# Mutating a minibinder against a bacterial 3-hydroxyacyl-CoA dehydrogenase C-terminal domain-containing protein

A lone tryptophan stood out in the binding site, which also held several arginines, acidic side chains and a stretch of nonpolar helical surface. The target was a bacterial 3-hydroxyacyl-CoA dehydrogenase C-terminal domain-containing protein, possibly represented here by just one domain, and the binder was a 65-residue minibinder. All structures and effects on binding were computed, and none was measured.

Target sequence: MRAVAFARQLKQEPVMVADGPGLVRARVVCCLINEAVSALMEGVASAEDIDKAMKLGTNYPYGPLEWADFIGLDTVLGILTGLFKEWGEDRYRPCPLLRHMVAARQLGRKTGQGFFSYNKAE

Starting binder: SEKLSPEEVEFLKDFLERFVENAKKNPALAAVARRIGKSLKELLAEDGGVPIEELEEFYDLIFSN

A model of the two together, with the target as the first chain:
């Protein structure tokens, strides 16, 4: 992993995707994440099964929910909020579950809990 | 919305291919596939320049009987 783009402040800037084909803008990644969160909220499948079904590509060993935990749910929410304000399209409207998790400070790897648990126990 | 880069189009096409394969293997994931397919089709067609016929073919393959 060579670089991390801070997409929150520059909502259209590229995000370096680990093990990916190159730079994919945060807009694309966040839209996929938002759809996965909606499926989780509706009880379609477990987070693990949703991520299994929605692997982001051959060179991306993660699903969108694990990737959201890597990026940070607060960052994903910020990007979607900005996109929705700019374009008004439904695909950018943040899923309520995402808002609730951010409000509960379940932000992903950096907090030890997001869609998945990142325990430090030995 | 802004146009997709070639890298972004490739990323989304690769996702679609896996998506079709996974949905065929696990019918319980068909609802996920249907929801995501609609949004992805719109993004690829509108911002990616992918012919709508190509996208409809993938979508029909997932959900045809």
């Amino acid at each position: 992993m060579r670089a991390v783009a801070f997409a929150r402040q520059l909502k259209q800037e590229p995000v370096m995707v680990a093990d990916g084909p190159g730079l994919v803008r945060a807009r694309v990644v966040c839209c996929l994440i938002n759809e996965a969160v909606s499926a989780l909220m509706e009880g379609v499948a477990s987070a693990e099964d949703i991520d299994k079904a929605m692997k982001l590509g051959t060179n991306y060993p993660y699903g969108p929910l694990e990737w959201a935990d890597f990026i940070g749910l607060d960052t994903v929410l910020g990007i979607l909020t900005g996109l929705f304000k700019e374009w008004g399209e439904d695909r950018y409207r943040p899923c309520p579950l995402l808002r609730h998790m951010v409000a509960a400070r379940q932000l992903g790897r950096k907090t030890g809990q997001g869609f998945f648990s990142y325990n430090k126990a030995e | 919305s802004e146009k997709l880069s070639p890298e972004e189009v490739e990323f989304l096409k690769d996702f679609l291919e896996r998506f079709v394969e996974n949905a065929k293997k696990n019918p319980a994931l068909a609802a996920v596939a249907r929801r995501i397919g609609k949004s992805l089709k719109e993004l690829l067609a509108e911002d990616g320049g992918v012919p709508i016929e190509e996208l409809e073919e993938f979508y029909d393959l997932i959900f045809s009987n």

The starting design met the target mainly through helix 1 and helix 2, with a further contact from its N-terminal loop. It was the initial lead, and each step was built on and compared with the current lead.

## 1. Ser39Lys

Ser39Lys left predicted binding about the same. The binder's Ser39, in helix 2, had hydrogen-bonded to target Glu35 and packed against it. Lysine kept the packing and reached target Arg91, but gave up the hydrogen bond. Elsewhere, binder Phe11 lost contact with target Val28, and binder Phe15 with target Leu32. The gains and losses may have cancelled, and the starting design remained the current lead.

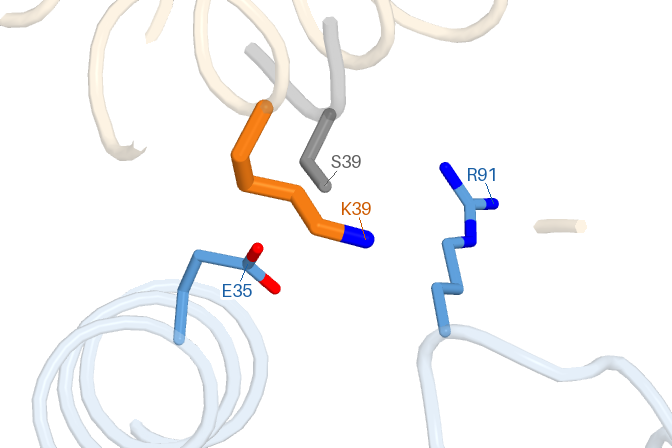
Ser39Lys beside target Glu35 and Arg91, with the old side chain in gray, the new one in orange and target residues in blue. The close-ups each come from a single predicted structure, whose polar contacts are dashed; only those that persist from model to model count as bonds in the text.

## 2. Glu7Leu + Val32Thr + Arg35Gln

This combination was predicted to diminish binding and was dropped. In helix 1, binder Glu7 had only grazed target Pro21 and Leu23. In helix 2, Val32 had rested on target Ile50, and Arg35 had formed a salt bridge with target Glu42. The variant could not be placed reliably on the target. Adding a hydroxyl to a nonpolar contact and removing a paired charge were both plausible costs, but the step could not separate them.

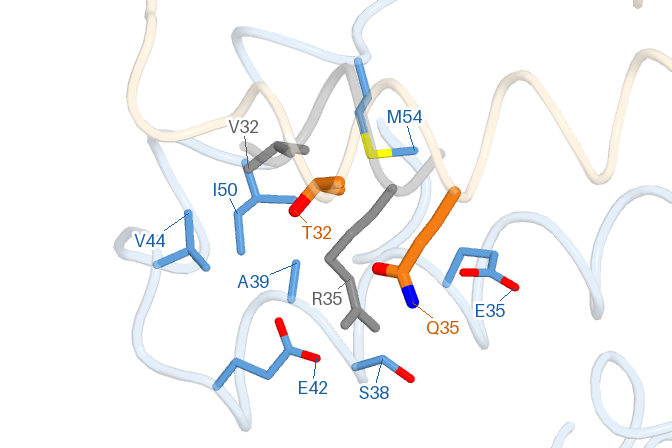
Arg35Gln and Val32Thr, shown with target residues including Glu35, Glu42, Val44 and Ile50.

## 3. Arg35Met

Predicted binding was weaker with Arg35Met, so the current lead stayed. Methionine has a long, flexible side chain but no charge to pair with target Glu42. No dependable binding mode emerged, which suggested that length alone could not replace this helix 2 arginine.

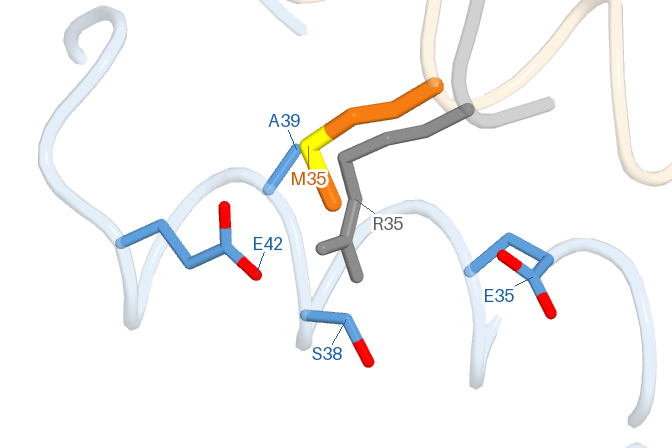
Arg35Met near target Glu35, Ser38, Ala39 and Glu42.

## 4. Glu2Tyr + Leu4Lys + Arg35Lys

Together these mutations were predicted to diminish binding, and none was kept. In the binder's N-terminal loop, Glu2 had made a backbone hydrogen bond to target Arg27, while Leu4 had brushed target Arg25, Arg27 and Val28. The variant's placement was uncertain. Lysine preserved the positive charge at binder position 35, though with less reach than arginine, while at position 4 it brought a positive charge toward target arginines. Any of the changes could have contributed.

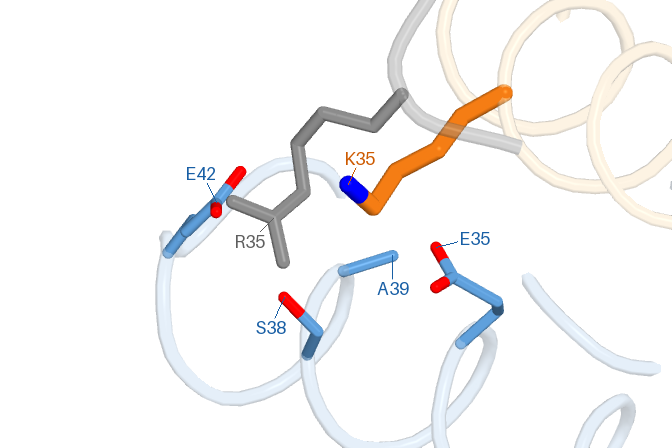
Arg35Lys with target Glu35, Ser38, Ala39 and Glu42.

## 5. Glu8Tyr + Asn22Ser + Val32Leu

The variant carrying these mutations had weaker predicted binding and was set aside. Binder Glu8, in helix 1, had packed against target Val24 and Val28, hydrogen-bonded to the backbone of target Arg25 and formed a salt bridge with its side chain. Tyrosine could not supply that charge. Binder Asn22 had no consistent partner, and leucine added bulk where Val32 met target Ile50. Without a trustworthy model of the complex, the cause remained open.

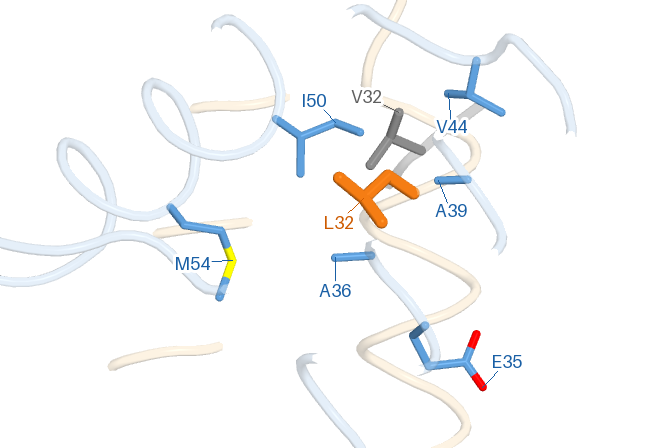
Val32Leu among target residues including Ala39, Val44, Ile50 and Met54.

## 6. Ile36Leu

Ile36Leu made no appreciable difference to predicted binding. Both isomers packed against target Glu35 and Met54 from helix 2, so this spot appeared to accept either branching pattern in a nonpolar side chain of that size. The current lead retained isoleucine.

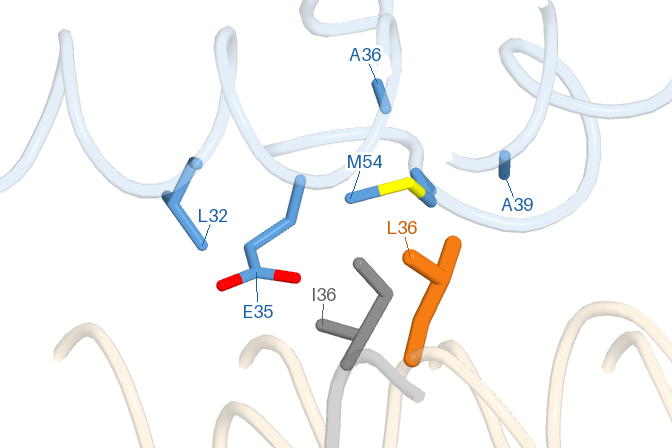
Ile36Leu facing target Leu32, Glu35 and Met54.

## 7. Glu8Arg

Reversing the charge with Glu8Arg was predicted to diminish binding. The variant found no convincing position on the target and was discarded. The binder's glutamate had been paired with target Arg25, so arginine probably replaced an attraction with a repulsion.

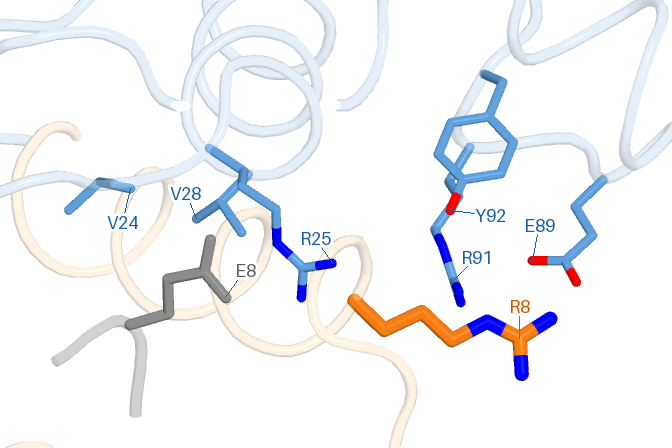
Glu8Arg laid onto the earlier design's pose, with target residues including Val24, Arg25 and Val28.

## 8. Glu8Gln

With Glu8Gln, predicted binding was weaker, and the current lead was unchanged. Glutamine is close to glutamate in size and can still form hydrogen bonds, but it cannot make the salt bridge to target Arg25. Even this conservative swap left the complex poorly defined, pointing to the negative charge as the important feature.

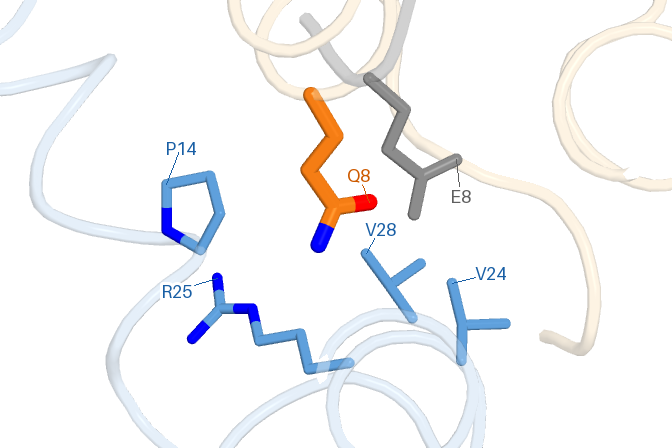
Glu8Gln near target Val24, Arg25 and Val28.

## 9. Phe19Leu

Phe19Leu was predicted to boost binding, and the variant became the current lead. In helix 1, the binder's phenylalanine had made only slight contact with target Ala53. Leucine lightly touched both Ala53 and Gly57, while binder Lys3 came near the like charge of target Arg91. These contacts did not explain the gain, although a smaller side chain may have let the helix settle more comfortably against the target.

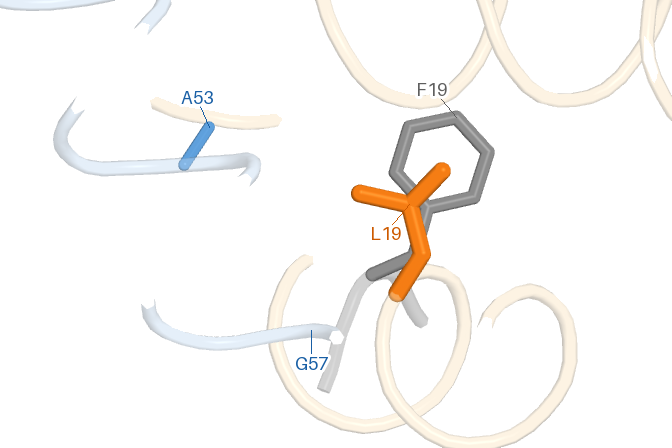
Phe19Leu opposite target Ala53 and Gly57.

## 10. Leu4Arg

Predicted binding was much weaker after Leu4Arg, which was not carried forward. The binder's loop leucine had only skimmed target Arg27, yet replacing it left no credible arrangement of the complex. Like the lysine in step 4, arginine may have been repelled by this basic part of the target. Leucine might also have helped hold the binder's own loop in shape.

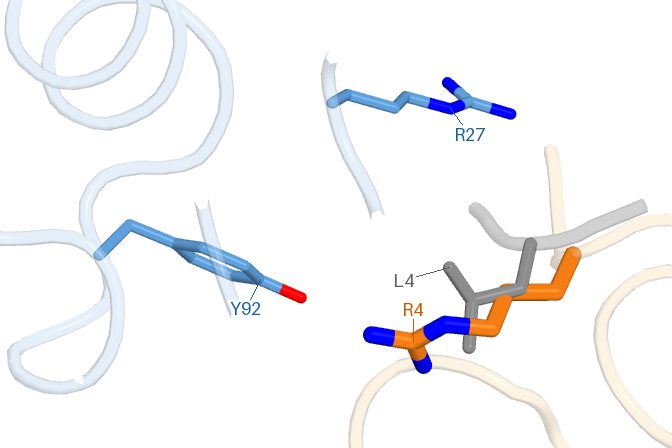
Leu4Arg laid onto the earlier design's pose, beside target Arg27 and Tyr92.

## 11. Leu12Val + Arg18Phe + Asp47His

Predicted binding held roughly steady with this set, and the current lead stayed in place. In helix 1, Leu12 had packed against target Val28 and Leu32, whereas the shorter valine hardly reached Val28. Binder Phe18 kept the arginine's contact with target Gly57 and added Leu56. In helix 2, histidine gave up Asp47's salt bridge to target Arg91 and hydrogen bond to target Tyr92.

Elsewhere, binder Phe15 traded target Thr58 for Leu56, Leu19 packed against target Ala53, and Asn22 hydrogen-bonded to the backbone of target Lys52. These new contacts may have offset the losses.

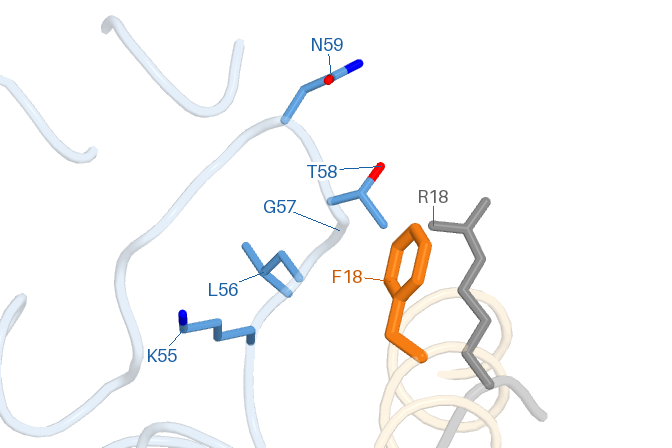
Arg18Phe alongside target residues including Leu56, Gly57 and Thr58.

## 12. Phe11Gln + Asn22Thr + Ser39Glu

This group of mutations was predicted to diminish binding and went no further. Binder Phe11, in helix 1, had packed against target Val28, Leu32 and Tyr60, but glutamine retained only a faint contact with Tyr60. Binder Glu39 lost serine's hydrogen bond and put a negative charge beside target Glu35. Binder Thr22 gained a hydrogen bond to the backbone of target Gly57, and the N-terminal loop changed partners. Lost nonpolar packing and charge repulsion were both reasonable explanations, though neither was isolated.

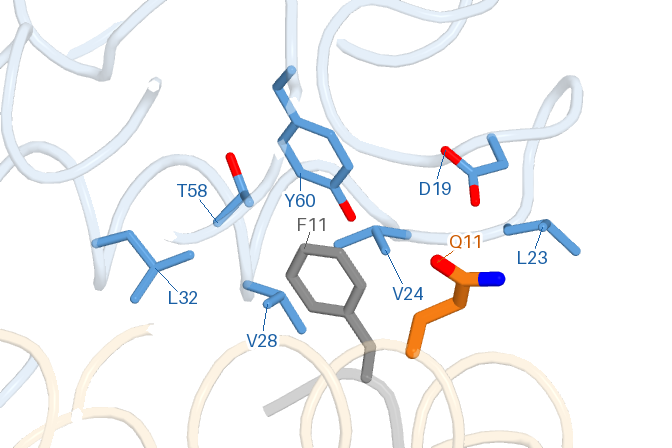
Phe11Gln with target residues including Val28, Leu32 and Tyr60.

## 13. Arg18Gln + Val32Ser + Glu46Gln

Predicted binding became weaker with these mutations, so they were left behind. At binder position 18, packing moved from target Gly57 to Leu56. Binder Val32 had lain against target Ile50 and Ala53, but serine made only glancing contacts with target Val44, Ala45 and Ile50. In helix 2, Gln46 removed a like-charge approach to target Glu89 but also sacrificed the salt bridge and packing with target Arg91. The binder shifted on the target, further obscuring each mutation's share.

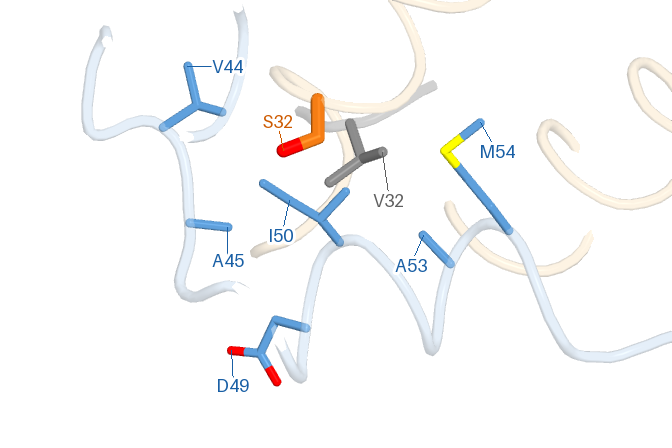
Val32Ser near target residues including Val44, Ala45, Ile50 and Ala53.

## 14. Val32Ser

On its own, Val32Ser was predicted to diminish binding, and valine was retained. Packing against target Ile50 and Ala53 gave way to marginal contacts with target Ala39 and Val44. The binder again moved, with Glu2 replacing Lys3 against target Arg27 and Trp87. A small polar side chain seemed unable to seat helix 2 on this nonpolar patch, which could also have accounted for the preceding result.

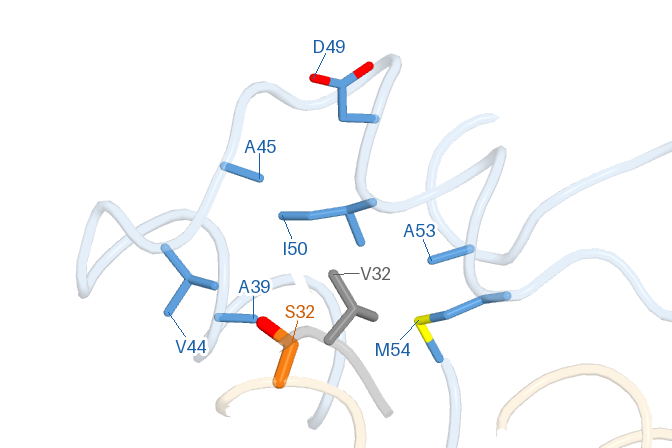
Val32Ser with target residues including Ala39, Val44, Ile50 and Ala53.

## 15. Val32Asp

Val32Asp gave weaker predicted binding and did not replace the current lead. Aspartate lost the packing on target Ile50 and Ala53 and only skirted target Ala39, Gly43 and Ala45 as the binder repositioned. A new salt bridge between binder Glu2 and target Arg25 did not make up for it. Burying a carboxylate against nonpolar groups is costly, which may explain the movement.

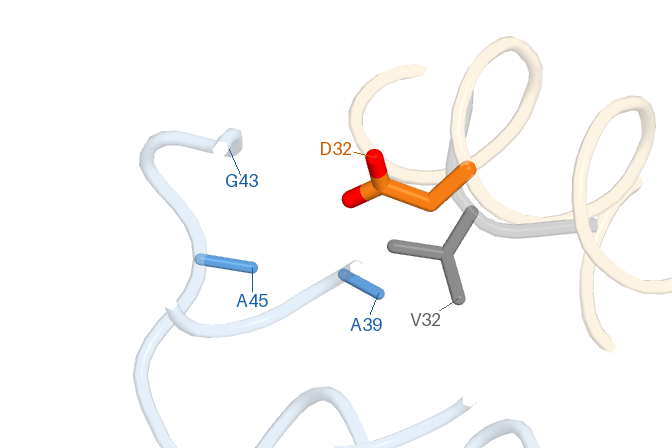
Val32Asp with the old binder laid onto the new pose, beside target Ala39, Gly43 and Ala45.

## 16. Glu8Met

Glu8Met was predicted to diminish binding sharply and was rejected. In the current lead, binder Glu8 formed a salt bridge with target Arg27 and packed against target Val28. Methionine could in principle provide packing, but no reliable complex was obtained. Tyrosine, arginine, glutamine and methionine all lacked the negative charge, consistent with a need for an acid beside the target's arginines.

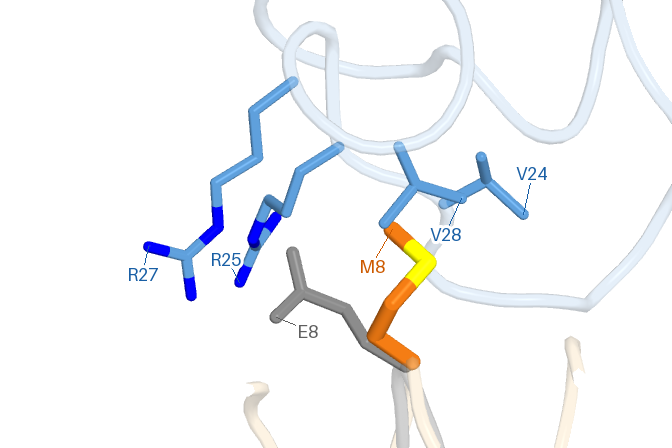
Glu8Met laid onto the earlier design's pose, near target Val24, Arg25, Arg27 and Val28.

## 17. Asp47Glu

Predicted binding was stronger with Asp47Glu, making this variant the current lead. The binder's aspartate had formed a salt bridge with target Arg91 and a hydrogen bond with target Tyr92. Glutamate gave up that hydrogen bond but bridged both Arg27 and Arg91, probably helped by its extra methylene group. Meanwhile, binder Glu8 paired with target Arg25, Glu2 took over the contacts with target Arg27 and Trp87, and Lys3 left the vicinity of target Arg91. These rearrangements may also have contributed.

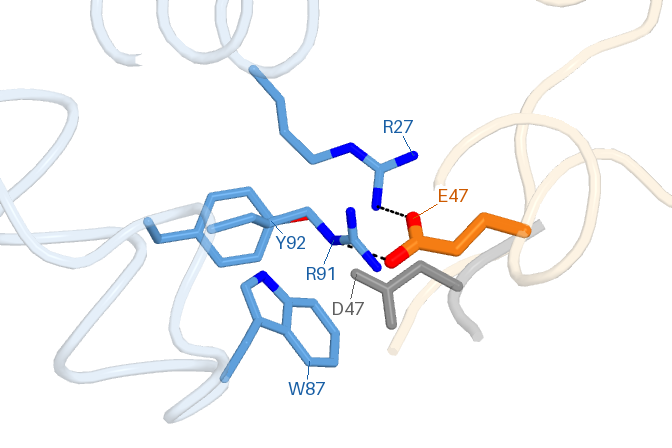
Asp47Glu among target Arg27, Trp87, Arg91 and Tyr92.

## 18. Glu2Pro + Ser39Ala + Glu42Lys

This combination was predicted to boost binding and was carried forward. In the binder's loop, proline surrendered Glu2's salt bridge to target Arg25 and backbone hydrogen bond to target Arg27, but packed against Arg27, Trp87 and Tyr92. Proline rings often sit well against aromatic side chains. Binder Ala39 kept the packing on target Glu35 without serine's hydrogen bond. Binder position 42, previously without a steady partner, just touched target Arg91 as lysine.

Binder Lys3 regained its backbone hydrogen bond to target Arg27, and Phe11 and Phe15 exchanged some contacts. The proline packing was a plausible source of the gain, but no mutation could be credited alone.

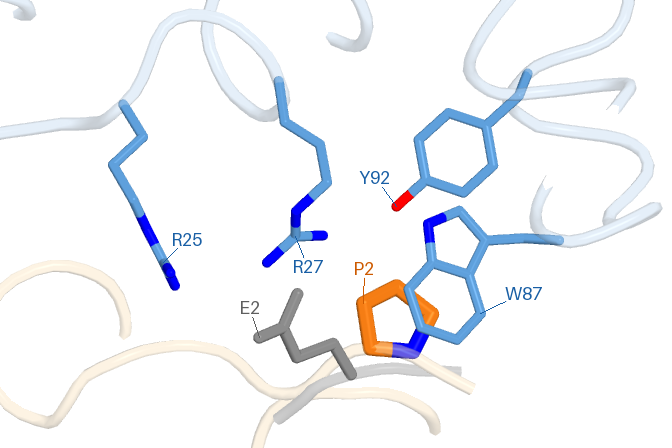
Glu2Pro beside target Arg25, Arg27, Trp87 and Tyr92.

## The final design and what this target favors

The best design overall carried Glu2Pro + Phe19Leu + Ser39Ala + Glu42Lys + Asp47Glu. Its predicted binding was much stronger than that of the starting design, and its interface was modelled with confidence.

Final binder: SPKLSPEEVEFLKDFLERLVENAKKNPALAAVARRIGKALKKLLAEEGGVPIEELEEFYDLIFSN

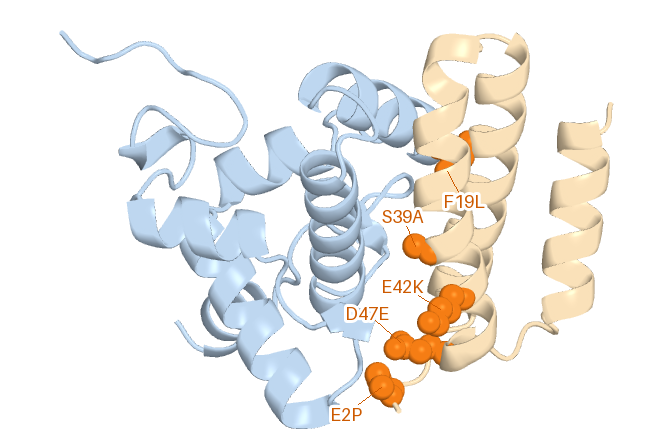
The whole final complex, with the target in pale blue, the binder in pale orange and side chains that differ from the start as orange spheres.

The predictions favored acidic binder residues facing the target's arginines. Glu8 paired with target Arg25 and was not successfully replaced. Glutamate was preferred to aspartate at position 47, where it finally engaged target Arg27, Arg91 and Tyr92, with binder Glu46 also pairing with Arg91. Binder Arg35 supplied the opposite charge to target Glu35 and Glu42.

They also favored a nonpolar core, with binder Phe11, Leu12 and Phe15 covering target Val24, Val28, Leu32, Met54 and Thr58. Position 19 did better with leucine than phenylalanine beside target Ala53, position 32 suited valine against target Ile50 and Ala53, and position 36 accepted isoleucine or leucine. Proline at position 2 against target Trp87 and alanine at position 39 were supported only as part of a combination.

The changes to avoid, according to the predictions, were removing the charge at binder position 8 or 35, putting a polar or charged side chain at position 32, and placing a positive charge at position 4. Less certainly, they argued against a polar residue at binder position 11 and an acid at position 39 beside target Glu35.